# Changing side chains on a minibinder for an Oceanobacillus hydrolase

This site on an Oceanobacillus hydrolase posed a problem of mixed chemistry. Its largely helical surface placed alanines, isoleucines and aromatic rings beside acidic and basic side chains, so a binder had to cover nonpolar groups while leaving charges with water or a partner.

Target sequence: MTEKNHYFVVVKEREIREIPVDDNEEEFEIIADDSELSAMRELFLNMKDHANTATSFIIKDPFDDRRADREREAYERNLQKVYRKIYELGTNGTKAKIRETGIIK

Starting 77-residue minibinder: NEYEKLMKKYAKIYIKKVIDGNDLSPEEREKKKKRALFMMDVFMFKGKETGNLEKYLELFIELSKKLAKKFGVDLDQ

Here is the predicted structure of the unmutated complex.
């Protein structure tokens, strides 16, 4: 039997909280077991790895518009994967918030 | 954090002076805004990861000034 717990995802900070925090960051409540939580953390790890690559590119070749567009598009795709996972694991309130934004298609 | 706030503030200045201050189509304007925000976001998280937000703020500002000059804008004015 897989135990599920409530978590609060903060996309802008790439953070998963066990307890909600009253700050100005938007939190998305999800319900996840350990495997589902690990999948969420892997998505944030992928975003971190891409940010490292993109930062190196931007510093070395800031005027390569074609490459910049590809890196931005990759960033946006990775972000959509995060929101889709939050939607899949989210409470009804989280699902409603994400539907309102139109972030996922 | 003070360096995070400065990075966000400088990104807004870049958008206002470079993107909103030029005659761009609505599609190009949105694309360049997304690029500026993407650049800010990756530099901010790199600064957090390394524990050196000041370094990445300085790099972000320097690169923003170089990009602005490509569009004929001097961010120091």
């Amino acid at each position: 039997m897989t135990e599920k717990n409530h978590y609060f995802v903060v996309v802008k900070e790439r953070e998963i909280r066990e307890i909600p925090v009253d700050d100005n960051e938007e939190e998305f409540e999800i319900i996840a077991d350990d495997s589902e939580l690990s999948a969420m953390r892997e998505l944030f790890l992928n975003m971190k790895d891409h940010a490292n690559t993109a930062t190196s590119f931007i510093i070395k070749d800031p005027f390569d518009d074609r490459r910049a567009d590809r890196e931005r598009e990759a960033y946006e795709r990775n972000l959509q994967k995060v929101y889709r996972k939050i939607y899949e694991l989210g409470t009804n309130g989280t699902k409603a918030k994400i539907r309102e934004t139109g972030i996922i298609k | 954090n003070e360096y995070e706030k400065l990075m966000k503030k400088y990104a807004k200045i870049y958008i206002k002076k470079v993107i909103d201050g030029n005659d761009l189509s609505p599609e190009e304007r949105e694309k360049k805004k997304k690029r500026a925000l993407f650049m800010m976001d990756v530099f901010m998280f790199k600064g957090k990861e390394t524990g050196n937000l000041e370094k990445y703020l300085e790099l972000f500002i320097e690169l923003s000034k170089k990009l602005a000059k490509k569009f004929g804008v001097d961010l120091d004015q």

None of these binders was made or assayed, and all structures and binding effects were computed. Every change was in the binder, and each variant was compared with the parent sequence, meaning the best design up to that point.

## p.Tyr3Leu, p.Leu63Gln, p.Ser64Ala and p.Leu67Ile

This variant was far less likely to bind, by the model, and could not be placed reliably on the target. Tyr3 and Ser64 had made no consistent contact, but Leu63 had covered target Ile58, Ile59 and Pro62, and Leu67 had met target Pro62 and Phe63. Putting polar glutamine against that greasy patch was a plausible cause, though no change was isolated.

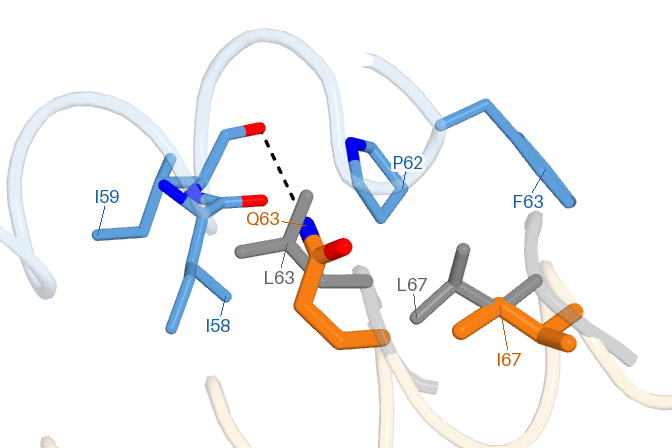
Changes p.Leu63Gln and p.Leu67Ile near target Ile58, Ile59, Pro62 and Phe63, with old side chains gray, new ones orange and target residues blue. The close-ups each come from a single predicted structure, whose polar contacts are dashed; the discussion ignores those that don't recur across predictions.

## p.Arg35Gln

The change was predicted to be harmless, without earning a place in the parent sequence. In helix 2, arginine had formed a salt bridge with target Asp65, hydrogen-bonded to the Pro62 backbone and touched Ala68. Glutamine simply lay against target Ala68 and Arg72, suggesting that those polar links contributed little net benefit.

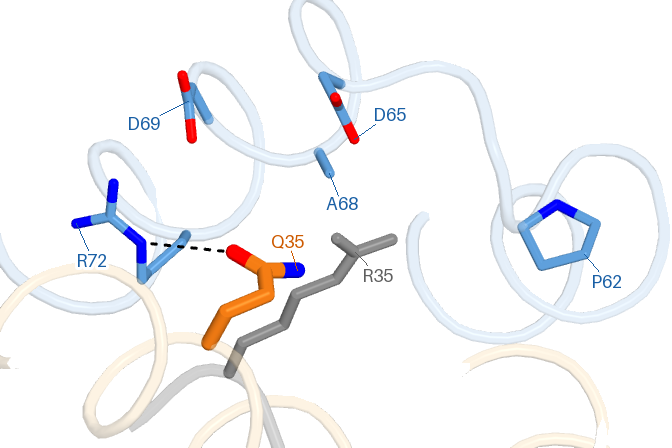
Change p.Arg35Gln with target Pro62, Asp65, Ala68, Asp69 and Arg72.

## p.Val42Leu, p.Lys46Leu, p.Leu67Val and p.Lys70Arg

Together these scored level with the parent sequence and were dropped. Leu42 reached target Ala54 as well as Ala51, while Leu46 traded a hydrogen bond to target Asn52 for contact with Ala51. Val67 lost target Pro62 but, like Arg70, stayed against Phe63. Gains and losses may have cancelled.

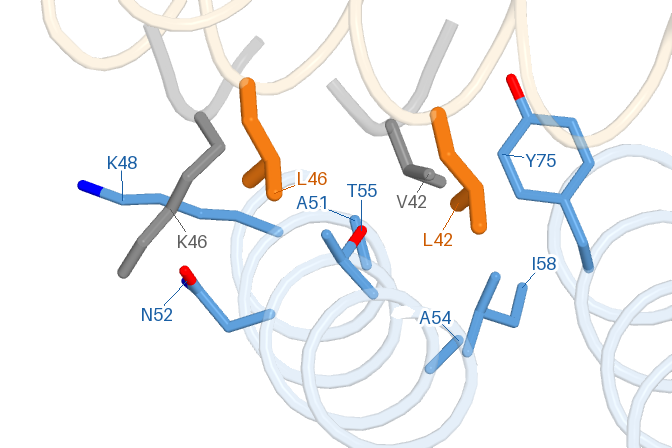
Changes p.Val42Leu and p.Lys46Leu near target Ala51, Asn52, Ala54 and Thr55.

## p.Val42Phe

Phenylalanine severely underperformed in silico, leaving no trustworthy binding arrangement. Valine had sat against target Ala51. Since leucine had been tolerated in the preceding combination, this space probably allowed some growth but could not take a rigid aromatic ring.

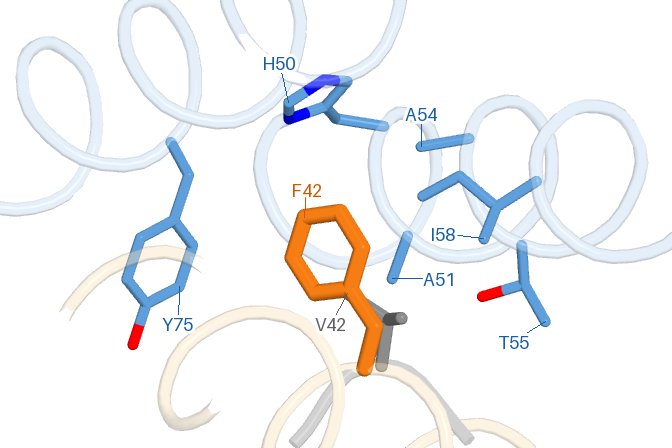
Change p.Val42Phe near target Ala51, Ala54, Thr55 and Ile58.

## p.Lys48Arg

By the score, this was a tie, so lysine stayed. Arginine preserved the salt bridge to target Glu13 and added a hydrogen bond to the Lys12 backbone. Either positive side chain apparently served this spot.

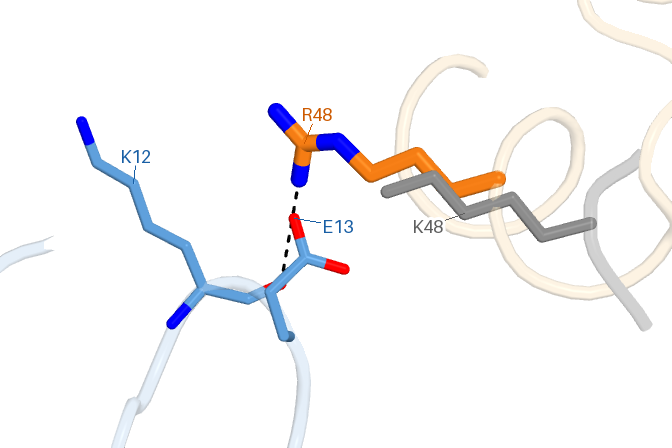
Change p.Lys48Arg with target Lys12 and Glu13.

## p.Phe45Leu

Leucine performed about as well as phenylalanine in silico and was not retained. It kept the contact with Arg14, on a target strand, and also touched target Ala51. An aromatic ring therefore seemed unnecessary here.

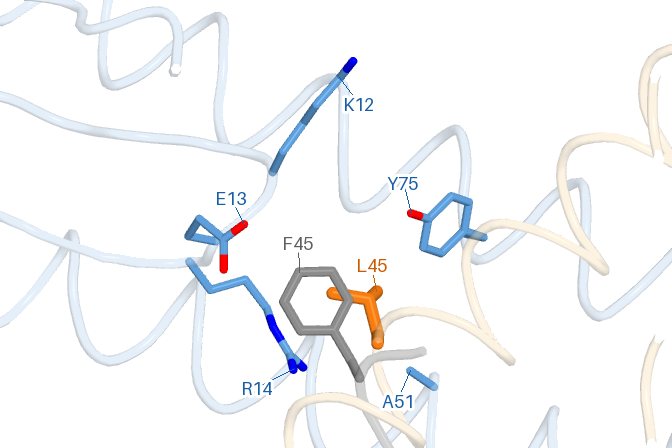
Change p.Phe45Leu near target Arg14, Ala51 and Tyr75.

## p.Leu63Ile

This variant scored above the parent sequence and replaced it. From helix 3, leucine had touched target Ile58, Ile59 and Pro62, whereas isoleucine met only Ile58 and Ile59. The contacts did not explain the gain, although branching closer to the backbone may have improved the fit.

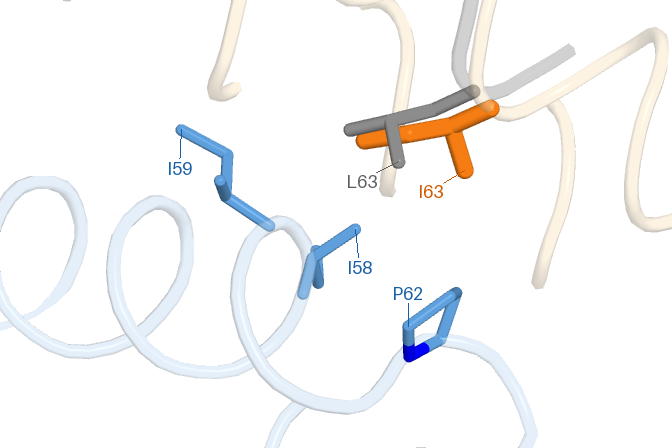
Change p.Leu63Ile with target Ile58, Ile59 and Pro62.

## p.Phe43Ala

Alanine was predicted to be very harmful. The phenyl ring had covered target Thr55, Ile58 and Ile59, but the remaining methyl group made no lasting contact, and binder Val42 also lost target Tyr75. The ring probably supplied a central part of the buried nonpolar surface.

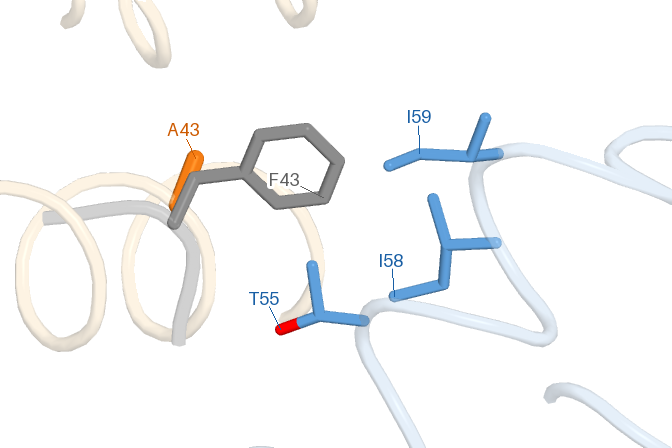
Change p.Phe43Ala with target Thr55, Ile58 and Ile59.

## p.Leu37Lys, p.Lys46Leu, p.Lys70Arg and p.Asp74Lys

The combination was no more likely to bind, by the model, nor any less, and was set aside. Positions 37 and 74 had no stable target contact before or after. Leu46 again gave up the hydrogen bond to target Asn52, resting on Ala51, Asn52 and Thr55. Arg70 kept lysine's contacts with target Phe63 and Asp65 and added a hydrogen bond to the Phe63 backbone, with no evident payoff.

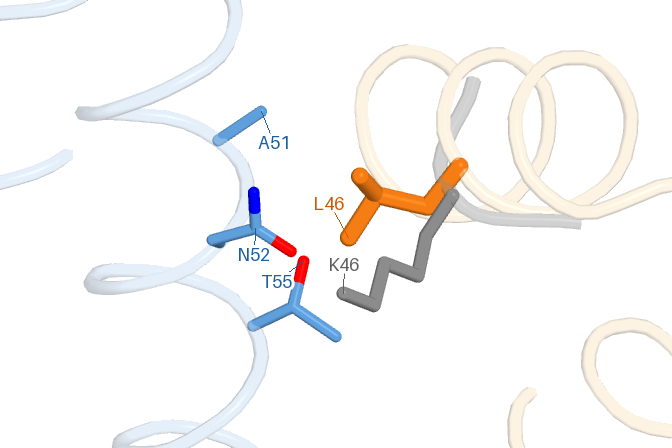
Change p.Lys46Leu with target Ala51, Asn52 and Thr55.

## p.Lys34His

Histidine scored about the same and was not adopted. Both side chains only grazed target Arg72 and Glu76, which suggested that this peripheral position had little influence.

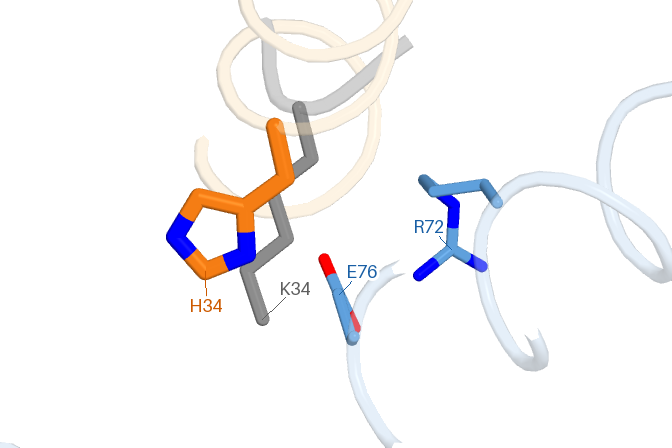
Change p.Lys34His with target Arg72 and Glu76.

## p.Lys46Ala

This truncation was predicted to be harmless, though lysine remained in the parent sequence. The hydrogen bond to target Asn52 disappeared, and alanine touched Thr55 instead. As the leucine combinations had suggested, that bond appeared dispensable, perhaps because water could satisfy the asparagine equally well.

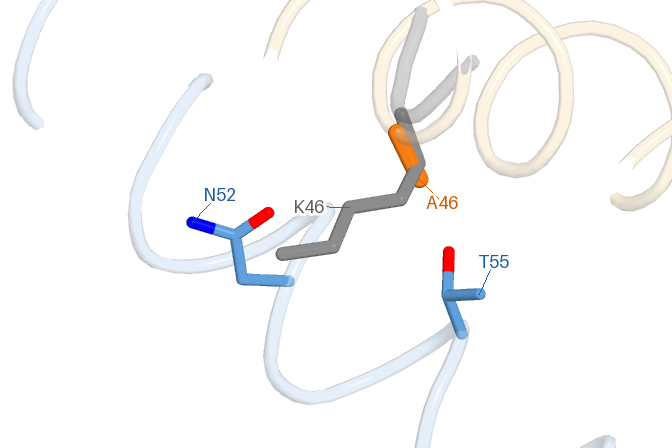
Change p.Lys46Ala with target Asn52 and Thr55.

## p.Phe45Pro

Proline was inferior by the score. In this parent sequence, phenylalanine had touched target Arg14, Lys48 and Ala51, and proline kept only Arg14. Proline also lacks the backbone NH needed for helical hydrogen bonding, so strain in helix 2 may have compounded the lost coverage.

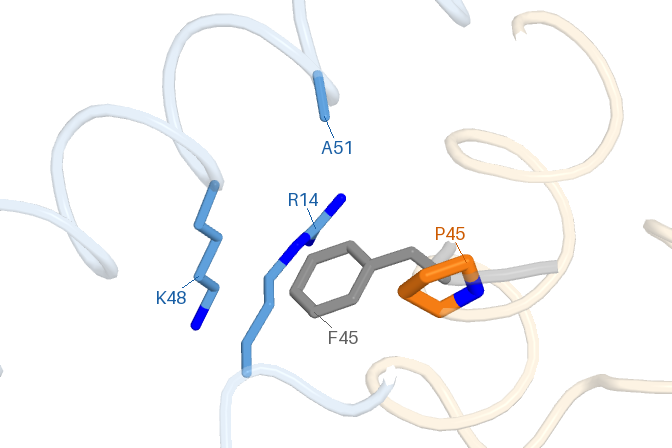
Change p.Phe45Pro with target Arg14, Lys48 and Ala51.

## p.Ile63Trp

This variant scored far below the parent sequence. Tryptophan touched target Pro62 in place of Ile58 and Ile59. Farther away, binder Phe38 lost target Ala54, Asp41 lost its hydrogen bond to target Tyr75, and Val42 lost that same ring. The spread of losses suggested that the bulky indole had shifted the binder.

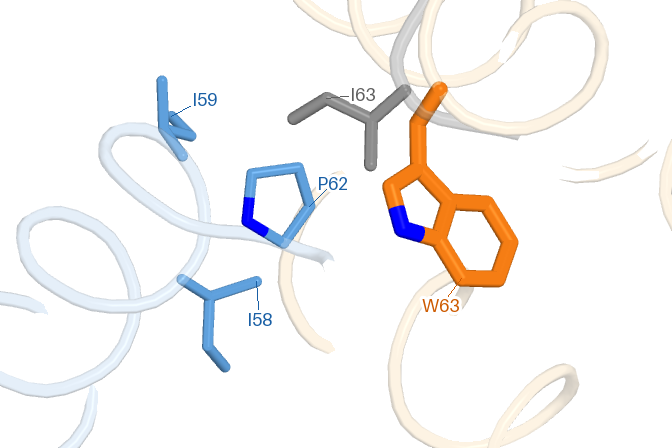
Change p.Ile63Trp with target Ile58, Ile59 and Pro62.

## p.Asp41Asn

The amide made no appreciable difference in silico, and aspartate stayed. Aspartate had leaned on target Tyr75 and hydrogen-bonded to it, while asparagine merely brushed it. That bond was apparently worth little by itself.

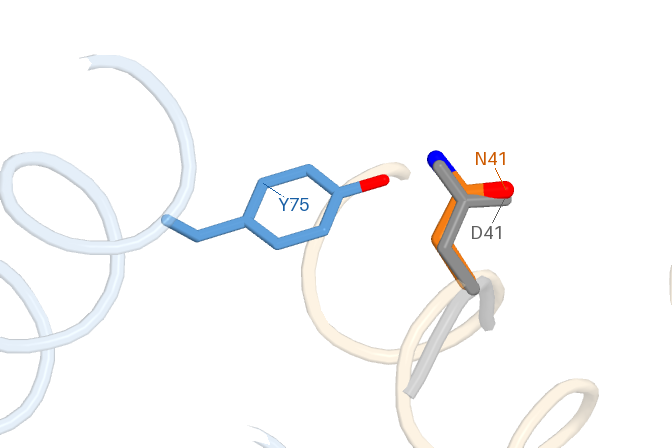
Change p.Asp41Asn with target Tyr75.

## p.Lys5Glu, p.Arg35Gln, p.Met39Phe and p.Phe45Met

This set outperformed the parent sequence in silico and was carried forward whole. Phe39 kept methionine's contact with target Ile58 and extended to Ala68. Met45 retained target Arg14 and Ala51 while exchanging Lys48 for Tyr75. Gln35 gave up arginine's polar links, but binder Lys32 now paired with target Asp65. Position 5 remained off the interface.

Better nonpolar coverage was a reasonable explanation. However, p.Arg35Gln had been neutral alone in an earlier background, and the other changes were never separated, so none could take the credit.

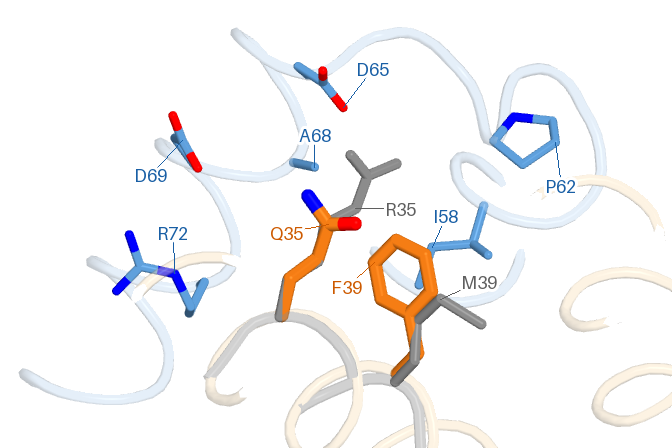
Changes p.Arg35Gln and p.Met39Phe near target Ile58, Pro62, Asp65 and Ala68.

## p.Phe38Tyr

Tyrosine was superior by the score and entered the parent sequence. The ring stayed against target Glu71, Arg72 and Tyr75, while a simple contact with target His50 became a hydrogen bond. The added hydroxyl probably satisfied a polar neighbor without sacrificing aromatic packing, although binder Val42 and Ile63 also shifted their contacts.

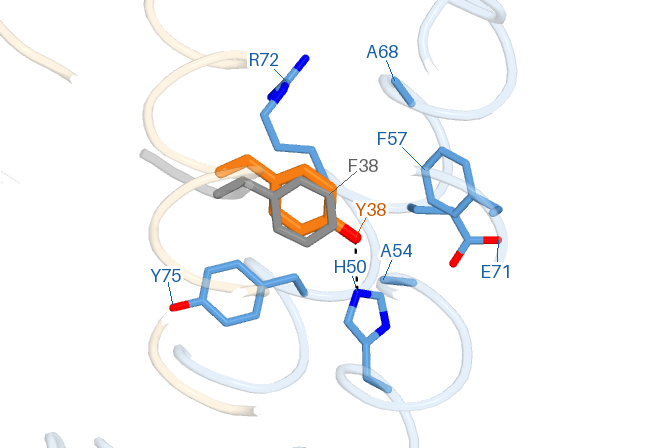
Change p.Phe38Tyr near target His50, Glu71, Arg72 and Tyr75.

## p.Lys46Asn

Asparagine was predicted to be neither helpful nor harmful and was not kept. It replaced lysine's hydrogen bond to target Asn52 with one to Thr55 and also touched Ala51. Position 46 again seemed indifferent to side-chain chemistry.

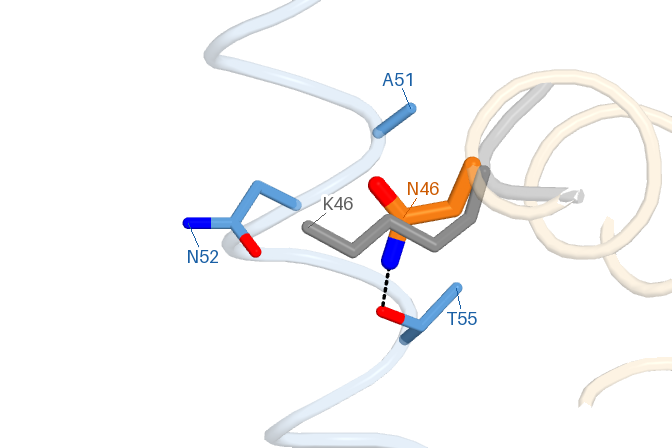
Change p.Lys46Asn with target Ala51, Asn52 and Thr55.

## p.Tyr38Phe, p.Phe39Leu, p.Phe43Ala and p.Lys46Leu

By the model, this variant was much less likely to bind, and no dependable complex emerged. It removed the hydroxyl directed at target His50, the rings flanking target Ile58 and the lysine bonded to target Asn52. The earlier single change made p.Phe43Ala the leading suspect, with the loss of Tyr38 probably adding to the cost.

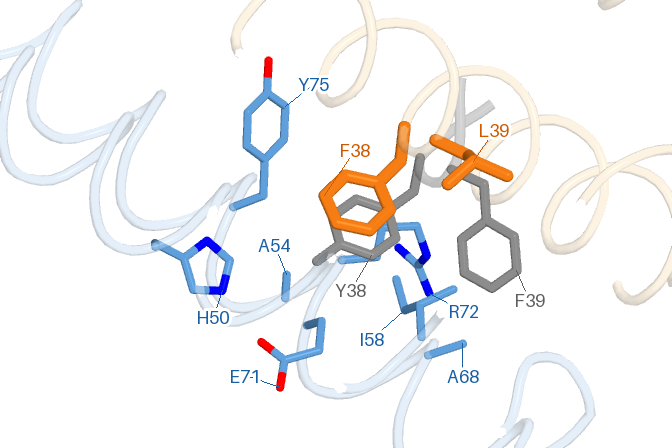
Changes p.Tyr38Phe and p.Phe39Leu near target His50, Ile58, Ala68 and Tyr75.

## The resulting design and the target's preferences

The best design combined p.Lys5Glu, p.Arg35Gln, p.Phe38Tyr, p.Met39Phe, p.Phe45Met and p.Leu63Ile. It scored far above the starting binder, and its interface was predicted with confidence.

Final sequence: NEYEELMKKYAKIYIKKVIDGNDLSPEEREKKKKQALYFMDVFMMKGKETGNLEKYLELFIEISKKLAKKFGVDLDQ

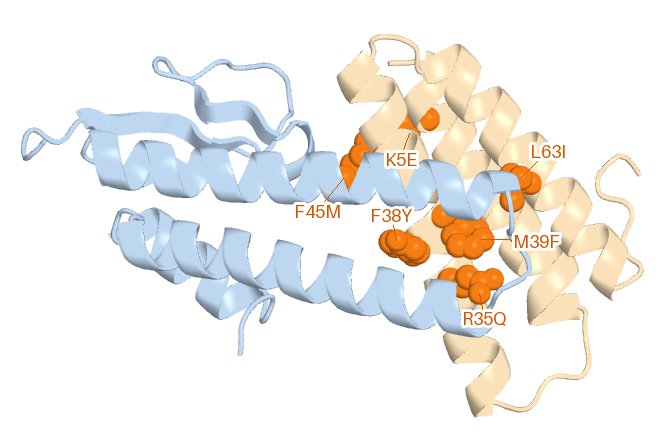
The whole final complex, with the target pale blue, the binder pale orange and side chains that differ from the start as orange spheres.

The predictions favored a closely fitted nonpolar center on binder helix 2. Phe43 covered target Thr55, Ile58 and Ile59, with the compact Val42 beside it and Tyr38 supplying both a ring and a hydrogen bond to target His50. Phe39 and Met45 belonged to the best design, though their individual value remained uncertain. On helix 3, isoleucine was preferred at position 63, which ended up against target Pro62, while Leu67 met target Pro62 and Phe63.

The polar rim was more permissive: binder positions 34, 35, 41, 46 and 48 accepted the substitutions tried, although only positive residues were examined at 48. The predictions argued against shrinking Phe43 to alanine, crowding position 42 with phenylalanine or 63 with tryptophan, and putting proline at 45. Less certainly, they also disfavored a polar residue at 63.